Designing a nanobody against an archaeal gingipain domain-containing protein

The target is a gingipain domain-containing protein from Archaea, or possibly one domain of it: MYTKEEAKKVIEFALSMGGKTATVIIDDSLWPFKTEMTLTKCDPWWDSGGNLRTNPRYNIDWDTRDTTTGTILAMGSFDFNDLEDGAEKLARQINESKAYLFMGGVAVSSPCSTER

The starting nanobody, numbered sequentially along its chain, is: DVQLVESGGGSVQAGGSLRLSCAASGKTFSSGVIGWFRQAPGKEREGVAAGEPTLRVYYYADSVKGRFTVSLDNAENTVYLQMNSLKPEDTALYYCAAGPRPASNPLKAGTYDYWGQGTQVTVSS

Predicted complex (target, then binder):
């Protein structure tokens, strides 16, 4: 079970790298699977009304791969503004993907649109 | 009181593999950040990997990503650097480092309080 507190520390670790993006590996101790997580600090943007928006502040893209074959077994993406919300989303998505993998399933069954 | 001892260095042909070990005495890896650094002759020391082993989260420099892997053997209080698909430009003295959770970039040498003596890796073409 991946806790919100663990997820928070993982996000803090990625933030500590500095730079606009940071890609870190979360090594899943139960399986020979590894999760790649990319944290991006989002740029401000102009909405259709001409307003400067500073949200979302962050994006996380993640995928879980079989380390033997390189096959993507699960993936997800989300935006967040504060660390607590980001940690909760990350923990939930990782835990949900592990439930699918324990059942012998693949969380992403249609890889044809992924370029990551 | 904390000592880090690297081992596993040696000579290998390009395309080969080596596994470096970093054994800690005095304290476990459970409370901190680890880093792997290397220094080639005439070059600045550069960080190649960093992580929090108890969280099993790791960062890799672009030059080694996909080729190098860090892992922890908690029972032996030892961190490993598995180096695959080695290239001549990987030739360097490799260091293990340990410190508290950093306030800044874990690939910067100043982040770390404890350092090993280094182990030489030589990759011939």

Every structure and binding outcome here comes from prediction, and nothing has been measured.

1. Would Tyr58Phe make the starting nanobody, our initial template, a better binder? Probably not; it is predicted to be far worse. Tyr58, in CDR2, forms a backbone-to-backbone hydrogen bond with target Ile25 and rests against Asp27. Phenylalanine lacks only the hydroxyl, yet the variant has no reliable docking position. These contacts do not explain so large a loss.

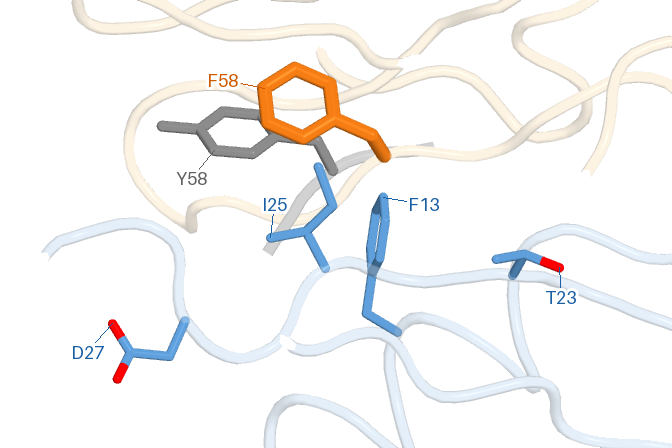
Tyr58Phe near target Phe13, Ile25 and Asp27, with the old side chain gray, the new one orange and target residues blue. Each close-up shows one of several predicted models, with close polar atoms joined by dashes; only those that persist from model to model count as bonds in the text.

2. If the Arg101Gln variant were made, would it lose grip on the target? Yes, its predicted grip loosens. Arg101, in CDR3, lies against target Lys9 and forms a salt bridge with Glu12. Glutamine makes no lasting contact, probably because it is shorter and uncharged.

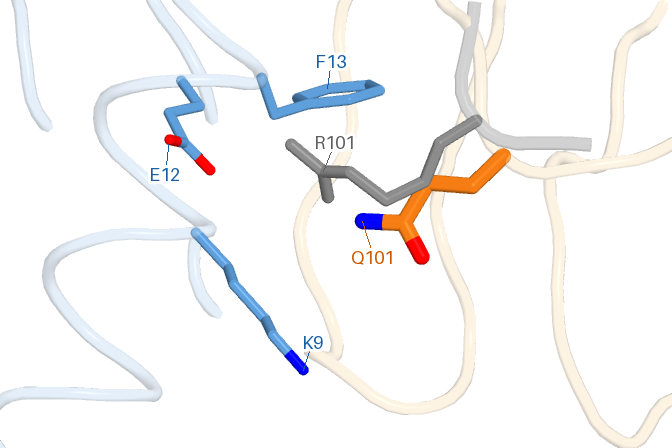
Arg101Gln near target Lys9, Glu12 and Phe13.

3. Assume Tyr59Pro is introduced. Is binding predicted to drop? Yes, sharply. Tyr59, in CDR2, covers Phe13 and Met17 on a target helix, whereas the proline variant has no dependable placement. Losing the ring probably uncovers this hydrophobic patch, and proline may also distort the backbone beside Tyr58.

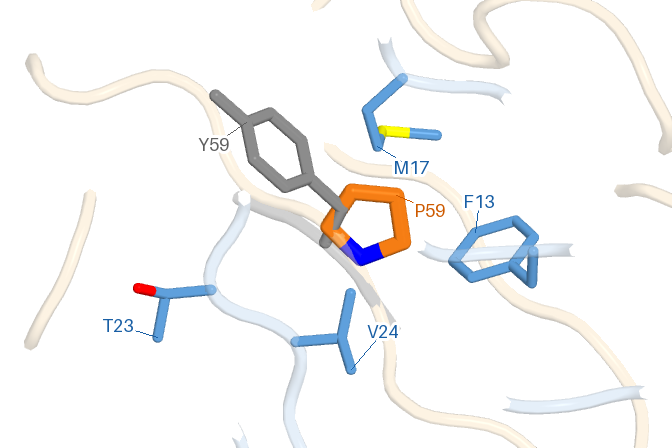
Tyr59Pro laid onto the template's pose, near target Phe13, Met17, Thr23 and Val24.

4. Is complex formation favoured or disfavoured by Tyr59Arg? Strongly disfavoured, according to the prediction. Again no convincing complex emerges. Arginine has length, but it offers a charge where Phe13 and Met17 previously met an aromatic ring. Together with the proline result, this suggests that the patch needs a broad, largely nonpolar partner.

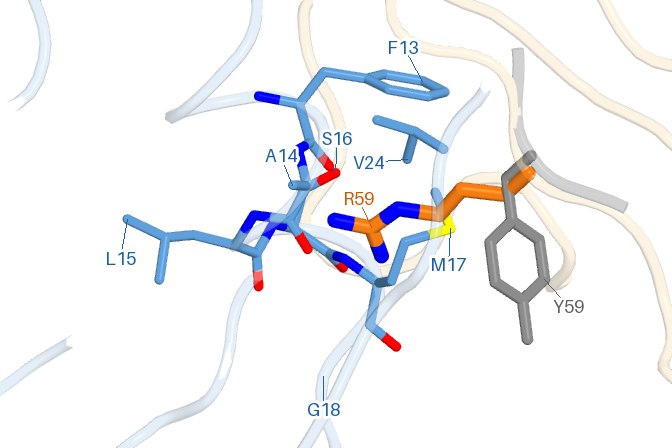
Tyr59Arg laid onto the template's pose, near target residues Phe13 through Gly18 and Val24.

5. Would Asn105Lys improve the binder? Probably not; it looks much worse in the model. Asn105, in CDR3, shares a backbone hydrogen bond with target Ser16, and the lysine variant cannot be placed with confidence. Lysine could in principle make the same bond, so its length or charge may be the difficulty.

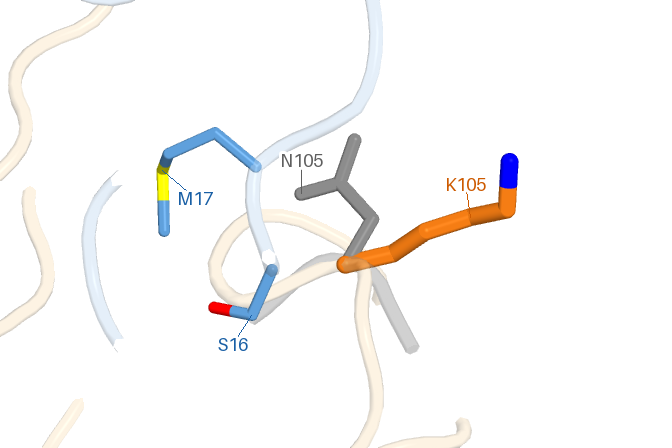
Asn105Lys laid onto the template's pose, near target Ser16 and Met17.

6. Would the Pro102Arg variant lose its hold on the target? No, its hold is predicted to tighten. Neither residue at this CDR3 position touches the target consistently. Elsewhere, binder Arg56 gains contact with Asp28, while Asn105 loses its backbone bond to Ser16. The benefit may be indirect, perhaps through freeing the loop from proline's constraint. This design becomes the template.

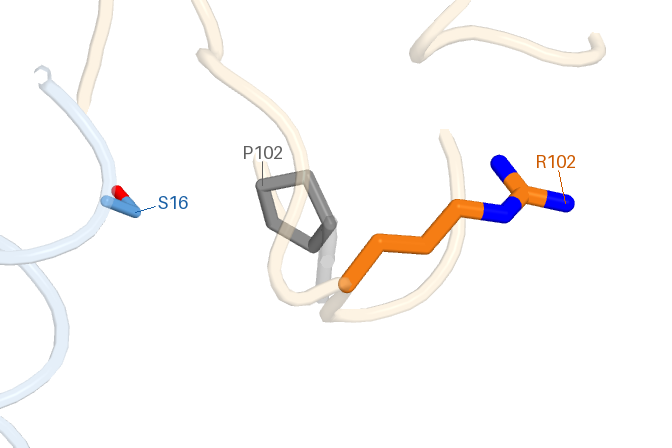
Pro102Arg near target Ser16.

7. Suppose Tyr58Phe is made in the template carrying Arg102. Is binding predicted to fall? No, it stays about level. Phe58 keeps both the backbone bond to target Ile25 and the contact with Asp27, so here neither depends on the hydroxyl. With no gain, the template keeps Tyr58.

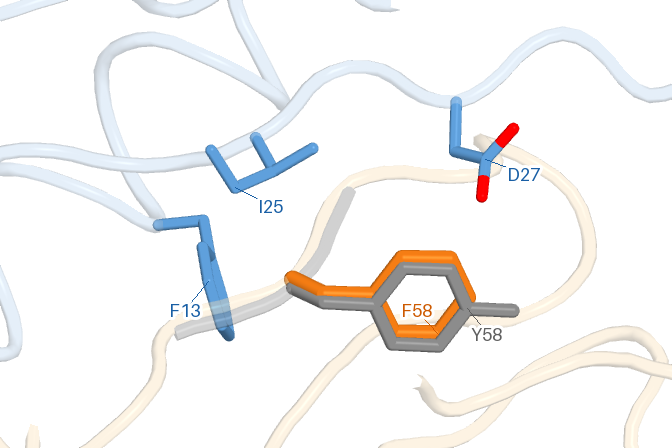
Tyr58Phe near target Phe13, Ile25 and Asp27.

8. Does Arg56Ser favour or disfavour the complex? It is predicted to favour it. Arg56, in CDR2, bonds backbone to backbone with target Asp27 and leans on both Asp27 and Asp28. Serine keeps the bond and the Asp28 contact. Arginine forms no salt bridge with either aspartate, so a small polar residue may hold the backbone pairing with less side-chain motion to restrain. The template now carries Ser56 and Arg102.

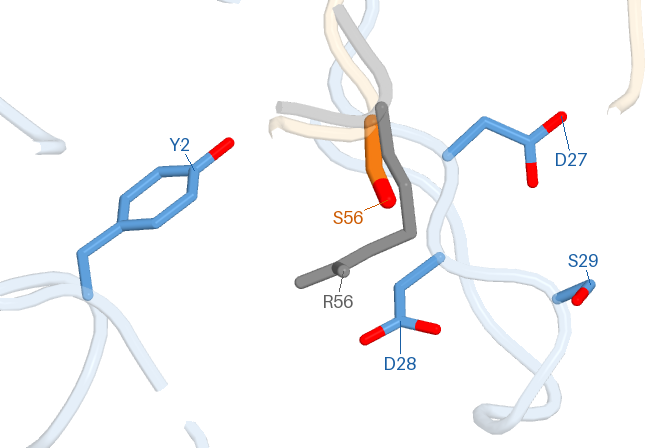
Arg56Ser near target Tyr2, Asp27, Asp28 and Ser29.

9. Would Glu52Leu give a better binder? Probably not; predicted binding is weaker. Glu52, in CDR2, only grazes target Lys9 and Phe13, while leucine sits against both. Binder Ala50 also reaches Phe13 and Val57 reaches Ile26, but Leu55 loses Val10. The added packing may not repay that shift, or the loss of a negative charge near Lys9.

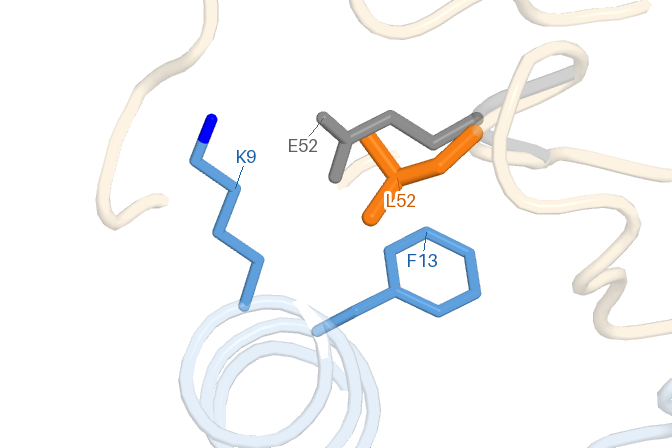
Glu52Leu near target Lys9 and Phe13.

10. If Arg101Lys were made, would the nanobody's grip loosen? Yes, greatly, in the prediction. Arg101 lies along target Lys9, hydrogen-bonds to its backbone and pairs with Glu12. Lysine keeps the charge but holds none of these contacts, and binder Leu55 also loses its backbone bond to Tyr2. Since glutamine loses contact too, the site seems to need arginine's reach and multiple hydrogen-bond donors.

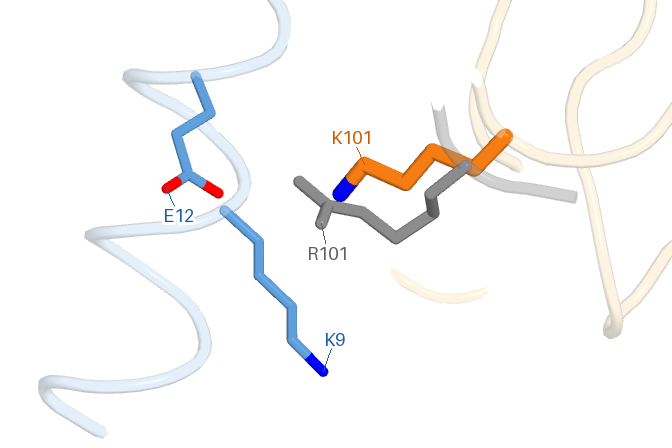
Arg101Lys near target Lys9 and Glu12.

11. Assume Leu55Pro is introduced. Is binding expected to drop? Yes, steeply. Leu55, in CDR2, nestles against Glu6, Lys9 and Val10 on the target helix, and its backbone hydrogen-bonds to Tyr2. The variant finds no trustworthy binding position. Proline probably fills this space poorly and may also bend the loop.

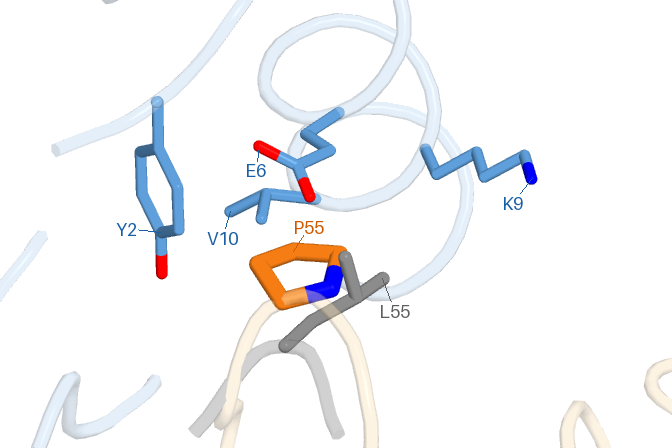
Leu55Pro laid onto the template's pose, near target Tyr2, Glu6, Lys9 and Val10.

12. Is complex formation favoured or disfavoured by Tyr58Phe in the template carrying Ser56 and Arg102? Heavily disfavoured, in the model. Tyr58 still pairs with target Ile25 and touches Asp27, but the variant's placement is uncertain. The same change is neutral in design 7, and the contacts do not explain the difference. Its effect may depend on the surrounding sequence or reflect a fragile prediction.

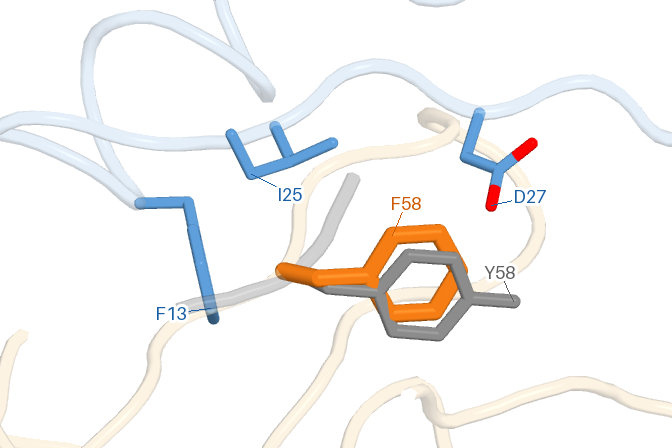
Tyr58Phe laid onto the template's pose, near target Phe13, Ile25 and Asp27.

13. Would Val57Ala make the binder better? Probably not; it is predicted to be far worse. Val57, in CDR2, sits among target Val10, Phe13 and Val24, where helix meets strand. With alanine, no well-defined complex is found. Removing two methyl groups probably leaves a gap in this hydrophobic cluster.

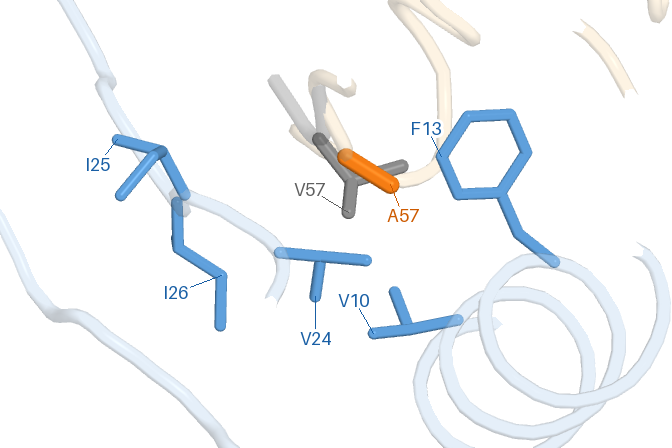
Val57Ala laid onto the template's pose, near target Val10, Phe13, Val24, Ile25 and Ile26.

14. Would the Leu55Ala variant lose grip on the target? Yes, its modelled grip is much looser. It has no reliable docking position, even though alanine could in principle keep the backbone bond to target Tyr2. As with proline, the likely loss is leucine's reach across Glu6, Lys9 and Val10.

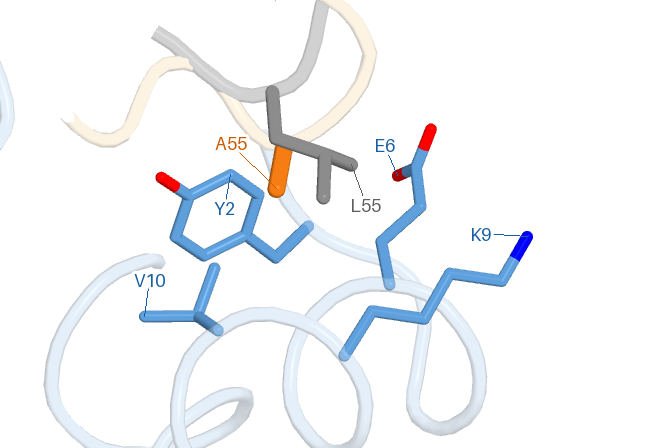
Leu55Ala laid onto the template's pose, near target Tyr2, Glu6, Lys9 and Val10.

15. Suppose Ser56Ile is introduced. Is binding predicted to drop? Yes, by a wide margin. Ser56 pairs with the backbone of target Asp27 and touches Asp28, while the isoleucine variant cannot be docked convincingly. Size alone is an unlikely cause, since arginine fits here. A branched, hydrophobic side chain may suit this acidic loop poorly or strain the backbone pairing.

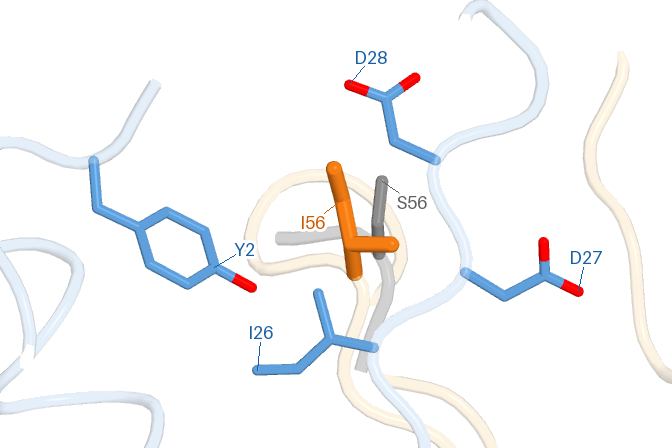
Ser56Ile laid onto the template's pose, near target Tyr2, Ile26, Asp27 and Asp28.

The best overall is design 8, which combines Pro102Arg and Arg56Ser. It is predicted to bind far better than the starting nanobody, with a confidently modelled interface.

Its sequence is: DVQLVESGGGSVQAGGSLRLSCAASGKTFSSGVIGWFRQAPGKEREGVAAGEPTLSVYYYADSVKGRFTVSLDNAENTVYLQMNSLKPEDTALYYCAAGPRRASNPLKAGTYDYWGQGTQVTVSS

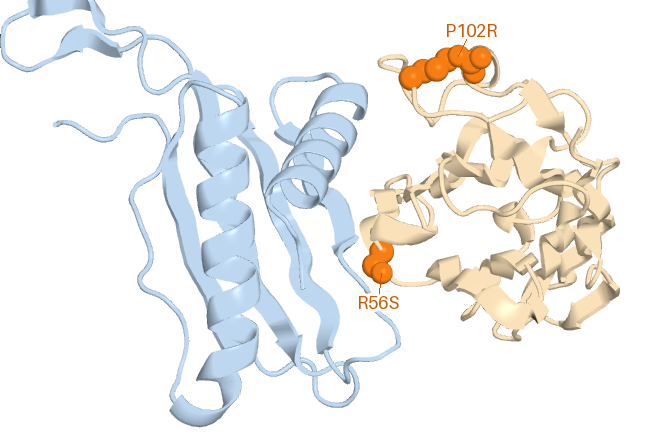
The final complex, with the target pale blue, the binder pale orange and the side chains that differ from the start shown as orange spheres.

The predictions favour a binder whose CDR2 pairs backbones with target Ile25 and Asp27 while covering the neighbouring hydrophobic surface. That calls for leucine at binder position 55 against Val10, valine at 57 among Val10, Phe13 and Val24, and aromatic tyrosine at 59 over Phe13 and Met17. Small, polar serine is preferred at 56, and tyrosine is the safer choice at 58.

In CDR3, the predictions favour arginine at 101 for target Lys9 and Glu12, asparagine over lysine at 105, and arginine over proline at 102, apparently for an indirect benefit. Binder Pro106 against the helix, framework Tyr60 on Ile25 and the salt bridge from Lys65 to target Glu36 also contribute contacts, though none is tested by a change.

The modelled results argue against shrinking positions 55 or 57, putting proline at 55 or 59, placing a charge at 59, and making 52 or 56 hydrophobic. They also warn against assuming that more contacts mean a better design, or that lysine can stand in for Arg101.